User: A tryptophan sits on a helix crowded with lysines and arginines in my target, the peptidoglycan-binding protein LysM from Flavobacteriaceae. What does an antibody Fv need at such a site?
Target sequence: MAFKESQGKYTAVNTLGYLGKYQFGRTTLQRFKIYNTQAFLNNPELQEKAFIALCKVNKWILRKDIQRSVGKTINGVKITESGILAAAHLSGAGNVKKFLRSNGAIRFADAYGATIQSYLKKFEGYDVSIIKANRFATV
Starting Fv: VH: QVQLQQSGGGSVKPGGSLKLSCSASGFDFDVDDSSWVRQTPEKRLEWVASMEIGAEDDYPDTVKGRFTISRDTVKNIVYLQMSSLRSEDTAMYYCVREYSGTYYWGQGTTVTVSS VL: DVLLTQTPLSLPVSLGEQASISCRSSQSLVESSSNNSLEWYLQKPGQSPKLLIYKVSNRDSGVPDRFSGSGSGTDFTLKISRVEAEDLGIYYCFQESQDYWTFGGGTKLEIK

Predicted complex (target, then binder):
Amino acid sequence: MAFKESQGKYTAVNTLGYLGKYQFGRTTLQRFKIYNTQAFLNNPELQEKAFIALCKVNKWILRKDIQRSVGKTINGVKITESGILAAAHLSGAGNVKKFLRSNGAIRFADAYGATIQSYLKKFEGYDVSIIKANRFATV
Amino acid sequence: QVQLQQSGGGSVKPGGSLKLSCSASGFDFDVDDSSWVRQTPEKRLEWVASMEIGAEDDYPDTVKGRFTISRDTVKNIVYLQMSSLRSEDTAMYYCVREYSGTYYWGQGTTVTVSS
Amino acid sequence: DVLLTQTPLSLPVSLGEQASISCRSSQSLVESSSNNSLEWYLQKPGQSPKLLIYKVSNRDSGVPDRFSGSGSGTDFTLKISRVEAEDLGIYYCFQESQDYWTFGGGTKLEIK
């Protein structure tokens, strides 16, 4: 993450306007009916719930890509479920779909220069089995 | 904000062909999954096609080999090419497109196969 | 493949009375991390089907609390505690498998 950590972490807003410990975009917050950004920044429990809910939604969105791609190596990076979910949180599930379905031919870098490949590598090896896919997840 | 607009239906004789279209507006994507569902005159809903980029398209045996789902990612349009049409293919055809975990239904397009 | 059998196919009711619709699956529909379990759709006259209940018992946004879903395994039920005119239409149960979709045969809810 190219984000500079601020005091309290939960109150952080990066240079692109992403909010909180997990750097949520406003569109994502609106999906979970979170419209008051200041209240969100001051509510660590809500941020943790939103993170888990988003992971559940992304796990569902990417369910076929996880089944198809986990265990493969693409562009020299081993594909893991934790890597996919981290990349989806940080770069968007749609961009992860494009990367995986093109076998790495379609490449993305975020505004901070981090690539989907770098997120896949950085976050490989975490156990995310307790997160169950749910397209209707809420906070 | 999300709108699906269907077109391309009509009447055709048995053995004929039609190509249905489903355009989307209100979101910007090119890898989302798409499906077609038909509603018979008896009001049964029947799934008839699904597509996912990078995977094989799926069809029930009743239409496999006769129907083909495809898309134009530049125009954000999903198609259903129907050939060798039979009277039992007469139905209201709905496109169903997935966006961020939500399925959106089009307004439906009527296909009538009769002599 | 999973088959869904709905009963009854036609359900005449008086306004204000309870309605109950059954959906039986040929295979157990256990909720999993990769798929949603049974869903219910309502198609009102002149409209496309709309999601009513997901994951057996959860109401979609804006669905009145007079609608309730229950069941497990192979047997599922949709209940409407007090039928209103806006509830009329055709109800479908639905499941999504990895490579196909299945709908129940439909239940037309209509005035007695």

Expert: We can follow mutations made to the best design so far, the parent. All structures and outcomes here come from comparing computed models, not from measurements. Numbering runs sequentially along each chain. Binder residues are marked heavy or light, and unmarked residues belong to the target.

User: Tell me whether heavy D30N/Y103H affects binding.

Expert: It doesn't appear to, in the predictions. The mutations remove a charge from CDR-H1 and put a smaller ring in CDR-H3, but neither the starting Fv nor the variant finds a reliable position on the target, so there are no contacts to interpret. The starting Fv remains the parent.

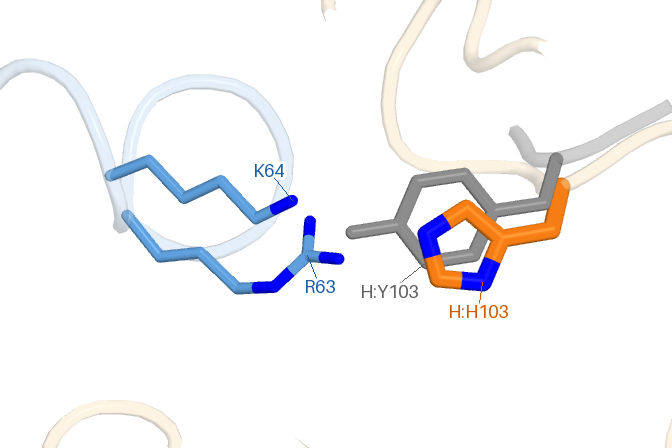
Heavy Y103H near target R63 and K64, with the old binder laid onto the new pose and, as in all close-ups, the old side chain gray, the new one orange and target residues blue. These views use one predicted model apiece and draw its polar contacts as dashes; the discussion ignores those that don't recur across predictions.

User: How does heavy I53F with light Q98L change binding?

Expert: It boosts predicted binding. A credible pose now emerges. Heavy F53, in CDR-H2, lies against R101 and I106 and makes a backbone hydrogen bond to R101. Light L98, in CDR-L3, rests on R63 and K64, with a backbone hydrogen bond to K64. Arginine and lysine have long hydrocarbon stems that can plausibly support such nonpolar groups. Either mutation could be responsible, and both carry forward.

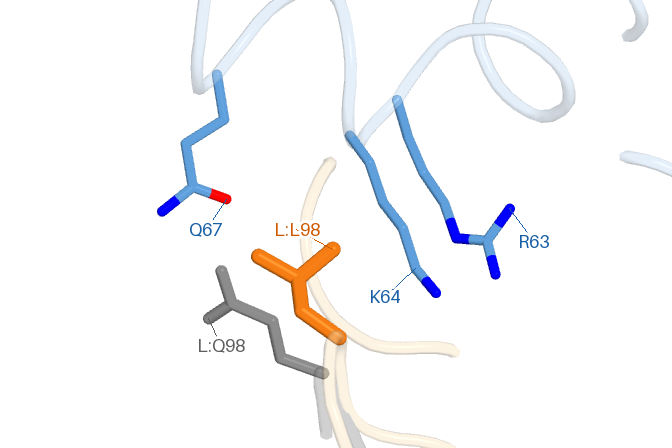
Light Q98L with target R63, K64 and Q67.

User: Is heavy A55I likely to be harmful?

Expert: No, it is predicted to be beneficial. In CDR-H2, the alanine only grazes R68, whereas isoleucine reaches both R68 and R101, probably covering more of their stems.

The pose also moves. Heavy D33 gains a salt bridge to K64, the heavy G101 backbone hydrogen-bonds to W60, and light S34 meets R63. Meanwhile heavy F53 leaves R101, and heavy E98 and heavy Y103 leave W60. The benefit may therefore extend beyond local packing. This variant becomes the parent.

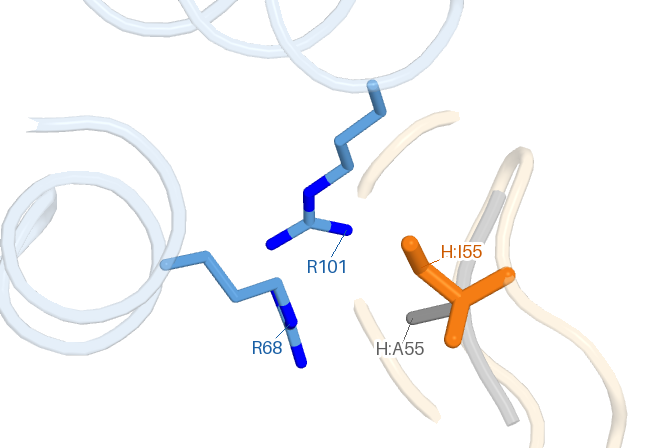
Heavy A55I with target R68 and R101.

User: Does heavy G101A raise, lower or preserve binding?

Expert: It lowers it, by prediction. This CDR-H3 glycine makes backbone hydrogen bonds to W60 and R135, which alanine trades for packing against W60, I61 and R135.

Elsewhere, heavy E52 pairs with R101, heavy S100 hydrogen-bonds to R31 and heavy Y103 returns to W60. However, the salt bridge from heavy D33 to K64 goes, as do the contacts of light N35 with Q67 and light Y54 with W60. In this parent, the rearrangement seems to cost more than it brings. Glycine stays.

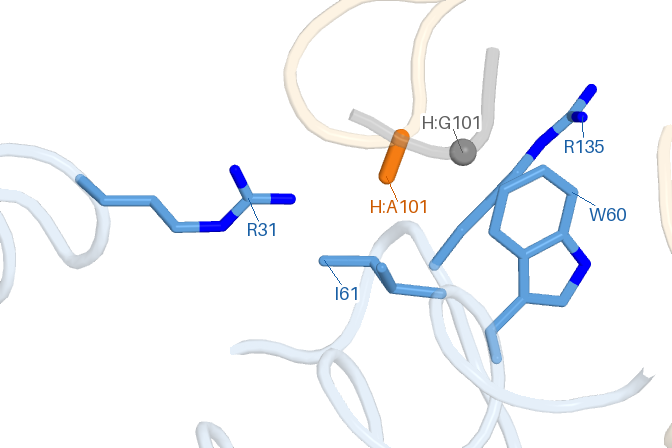
Heavy G101A with target R31, W60, I61 and R135.

User: Will heavy Y103F with light S33D let the Fv engage more strongly?

Expert: Yes, more strongly in the model. Light S33, in CDR-L1, has no consistent partner, while aspartate there touches K132 and hydrogen-bonds to the A133 backbone. An acid is a reasonable match for such basic surroundings. Heavy 103 changes little, brushing R63 and K64 as tyrosine and only R63 as phenylalanine. Light N35 loses its hydrogen bond and packing with Q67. The credit can't be divided, and both mutations join the parent.

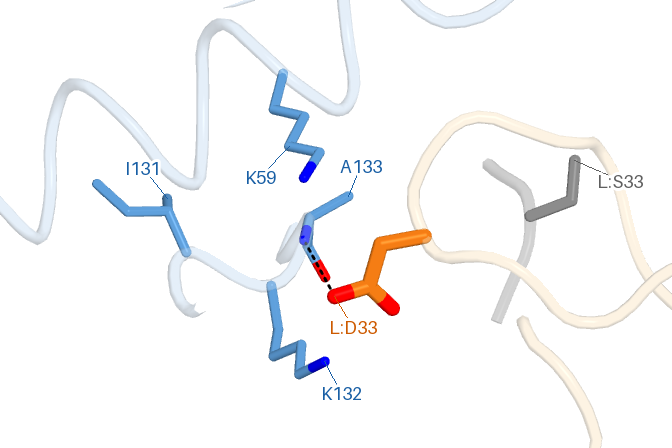
Light S33D with target K59, I131, K132 and A133.

User: Claim: heavy G101P with light N35S/D60L binds about as well as the parent. True or false?

Expert: False; the variant is predicted to bind better. Heavy P101 keeps glycine's backbone hydrogen bond to R135, loses the one to W60, and sets its ring against W60, R135 and F136. Proline suits aromatic faces and may also steady the loop.

Light L60, in CDR-L2, contacts F136 as the aspartate does, but offers it a nonpolar surface. Light 35 goes from marginal contact with Q67 to nothing lasting. In CDR-H3, heavy E98 gains a salt bridge to K97, heavy S100 meets I61 and heavy F103 meets W60. All three mutations are kept, with none tested alone.

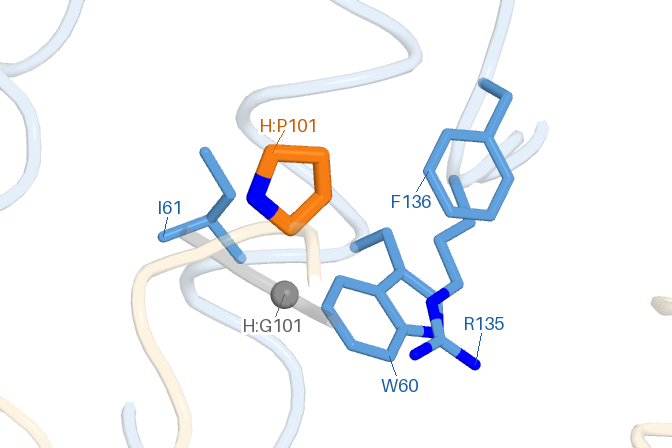
Heavy G101P with target W60, I61, R135 and F136.

User: Does heavy D33E make a difference?

Expert: It seems to: predicted binding weakens. In the current parent, this CDR-H1 aspartate forms a salt bridge with R101. Glutamate, one methylene longer, pairs with K64 instead, and heavy E98 loses its bridges to R63 and K97. The charge is unchanged, so reach seems to matter in this network. The parent keeps aspartate.

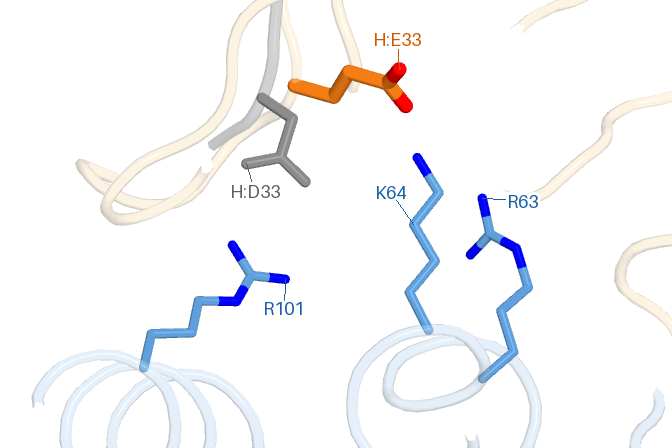
Heavy D33E with target R63, K64 and R101.

User: Explain briefly what heavy D33W/F53E/F103I does.

Expert: It erodes modelled binding. Heavy W33 gives up the R101 salt bridge and merely skims R135. Heavy E53 bridges to K98, but lacks phenylalanine's contacts with R101 and I106. Heavy I103 sits against F136 instead of W60.

The Fv shifts, bringing heavy F29 to T27 and Q30, and heavy D32 to R31. It loses the hold of heavy D30 and heavy V31 on K98, and the bridge from heavy E52 to R68. With so much movement, no single mutation can be blamed. The parent stands.

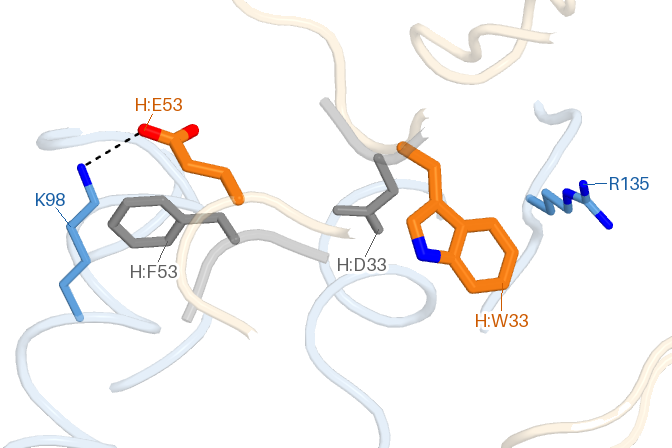
Heavy F53E and D33W with target K98 and R135, with the old binder laid onto the new pose.

User: Is heavy V31D/S100E likely to hurt?

Expert: Yes, the predictions suggest harm. Heavy V31, in CDR-H1, nestles against G94 and K98, while aspartate hardly reaches K98, and neighbouring heavy D30 loses its bridge to that lysine. Heavy E100 keeps serine's I61 contact and pairs with K97, but heavy E98 loses its own K97 bridge and lies against W60. The added acids may be competing with existing ones. Neither is kept.

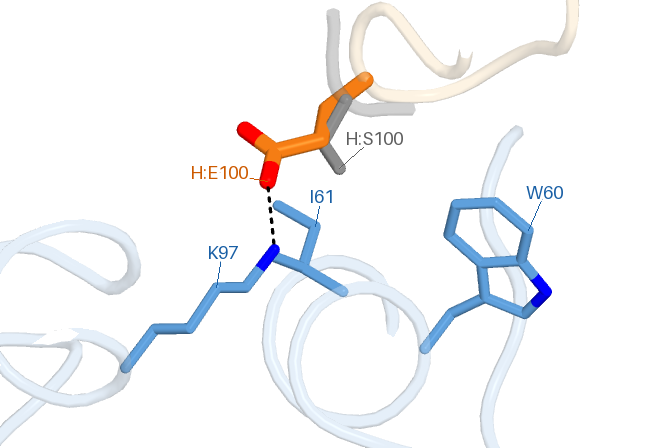
Heavy S100E with target W60, I61 and K97.

User: Indicate whether heavy I55E with light Y54W raises, lowers or preserves binding.

Expert: It lowers computed binding. Heavy E55 keeps contact with R68 and adds a salt bridge to it, but gives up isoleucine's contact with R101. Light Y54, a framework residue, hydrogen-bonds to N134 and lies against R135 and F136. Tryptophan there touches N134 and F136 without that bond or the R135 contact.

Heavy P101 also loses F136, although heavy E98 meets W60 and light D33 gains a backbone hydrogen bond to K132. Lost packing at either site could explain the result, and the parent is unchanged.

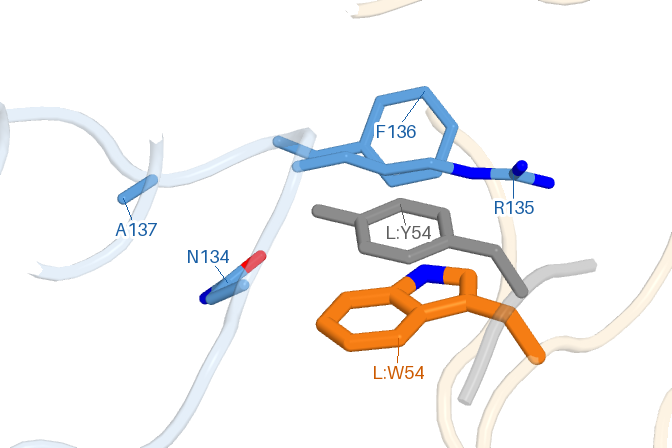
Light Y54W with target N134, R135, F136 and A137.

User: Will light D33S/Y54F bind more strongly?

Expert: No, about as strongly, according to the model. Light D33 forms a salt bridge with K59 in this parent, whereas serine only brushes K59, E81 and A133. Light F54 retains F136 but loses the N134 hydrogen bond and the R135 contact. Those interactions therefore look dispensable here, which also cautions against crediting light S33D alone for the earlier gain. The parent stays.

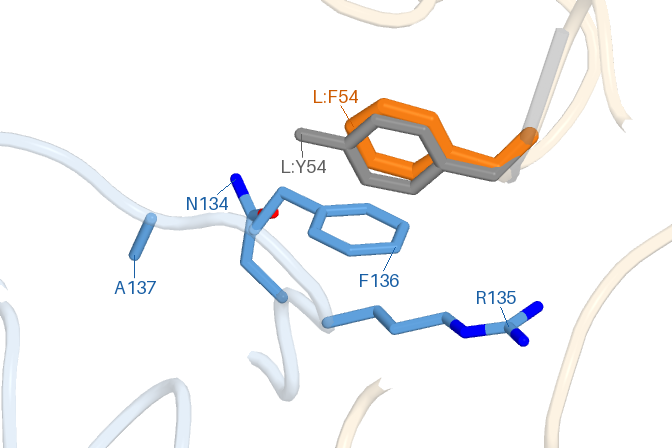
Light Y54F with target N134, R135, F136 and A137.

User: Claim: heavy D33E with light Y54R binds about as well as the parent. True or false?

Expert: False; it is predicted to bind far worse. No trustworthy pose remains, so neither the heavy D33 bridge to R101 nor the light Y54 contacts can be traced. Heavy D33E alone does less damage, suggesting that light Y54R adds to it, perhaps by putting a positive charge beside R135. Both are dropped.

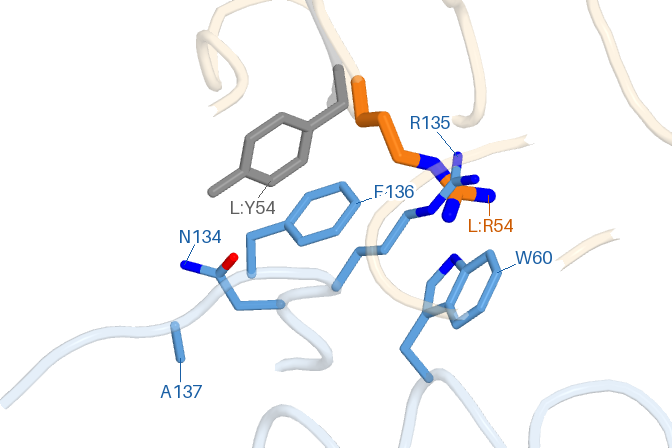
Light Y54R with target W60, N134, R135, F136 and A137, with the variant laid onto the parent's pose.

User: Tell me whether heavy F103W affects binding.

Expert: It seems to: modelled binding weakens. Both rings lie against W60, so the local contacts don't explain it. Heavy E98 does lose its salt bridge to R63, hinting that the larger ring disturbs its CDR-H3 neighbours. Phenylalanine stays.

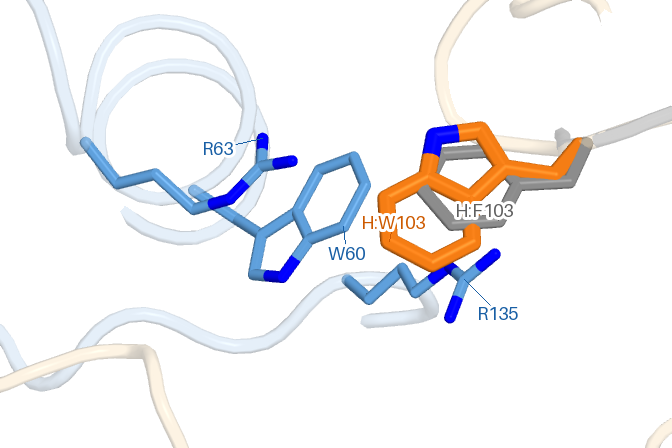
Heavy F103W with target W60, R63 and R135.

User: How does light Y54N/E96D/S97G change binding?

Expert: It sharply erodes predicted binding. Light N54 keeps only F136 of tyrosine's partners. In CDR-L3, light E96 bridges to both R63 and K64 and rests against K64, but the shorter aspartate reaches only R63. Light G97 loses serine's faint touch on K64 and may loosen the loop. Heavy P101 also comes off F136, and light L98 off R68. Both patches suffer, so the blame can't be separated, and nothing carries forward.

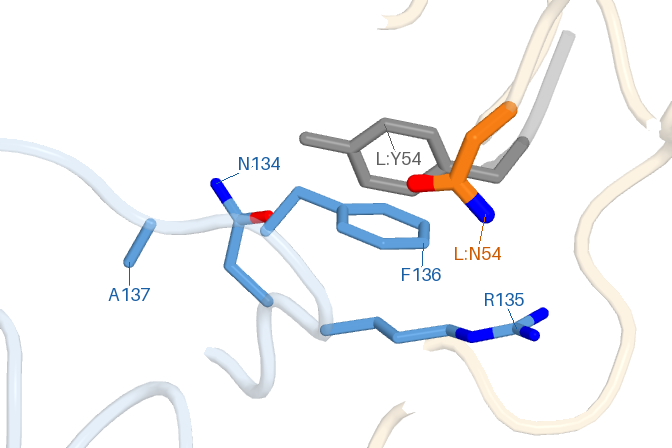
Light Y54N with target N134, R135, F136 and A137.

User: Is heavy F29D/P101A likely to be harmful?

Expert: No, it is predicted to be about neutral. Heavy 29, in CDR-H1, has no stable partner either way. Heavy A101 keeps W60 and R135 and adds I61, but loses F136 and the backbone hydrogen bond to R135. Heavy E98 meets W60, heavy S100 leaves I61, and light Y54 lets go of N134 and R135.

Proline thus seems not to be essential. Why alanine is tolerated here yet falls behind glycine earlier is unclear, as both the parent and the accompanying mutation differ. The parent is retained.

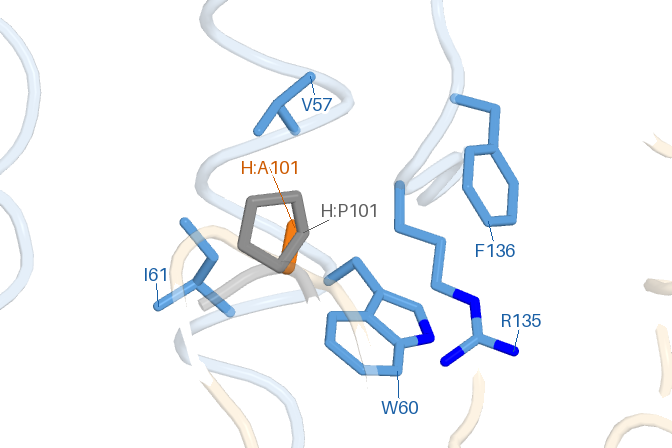
Heavy P101A with target V57, W60, I61, R135 and F136.

User: Which design is best overall?

Expert: The one carrying heavy I53F/A55I/G101P/Y103F and light S33D/N35S/D60L/Q98L. It is predicted to bind far better than the starting Fv, with moderate confidence in the interface.
Final Fv: VH: QVQLQQSGGGSVKPGGSLKLSCSASGFDFDVDDSSWVRQTPEKRLEWVASMEFGIEDDYPDTVKGRFTISRDTVKNIVYLQMSSLRSEDTAMYYCVREYSPTFYWGQGTTVTVSS VL: DVLLTQTPLSLPVSLGEQASISCRSSQSLVESDSSNSLEWYLQKPGQSPKLLIYKVSNRLSGVPDRFSGSGSGTDFTLKISRVEAEDLGIYYCFQESLDYWTFGGGTKLEIK

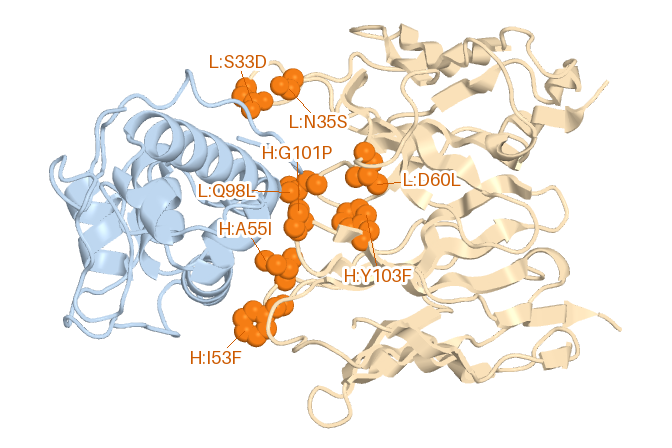
The whole final complex, with the target pale blue, the binder pale orange and side chains that differ from the start as orange spheres.

User: So what does this target want from a binder?

Expert: The predictions favor three features. First is nonpolar cover for the target's aromatics: heavy P101 and heavy F103 at W60, and heavy P101 with light L51, light Y54 and light L60 around F136. Tyrosine or phenylalanine appears acceptable at light 54.

Second is hydrophobic packing along the basic side chains: heavy V31 at K98, heavy F53 at K98, R101 and I106, heavy I55 at R68 and R101, and light L98 at K64, Q67 and R68.

Third is acids with the appropriate reach: heavy D30 for K98, heavy D33 for R101, heavy E52 for K64 and R68, heavy E98 for R63 and K97, and light E96 for R63 and K64. Light E39 also pairs with R135.

The predictions disfavor lengthening heavy D33 or enlarging heavy F103. With less certainty, since the mutations come in groups, they also disfavor shortening light E96, placing tryptophan, arginine or asparagine at light 54, and replacing the hydrophobic residues at heavy 31, 53 or 55 with acids, however basic the target is.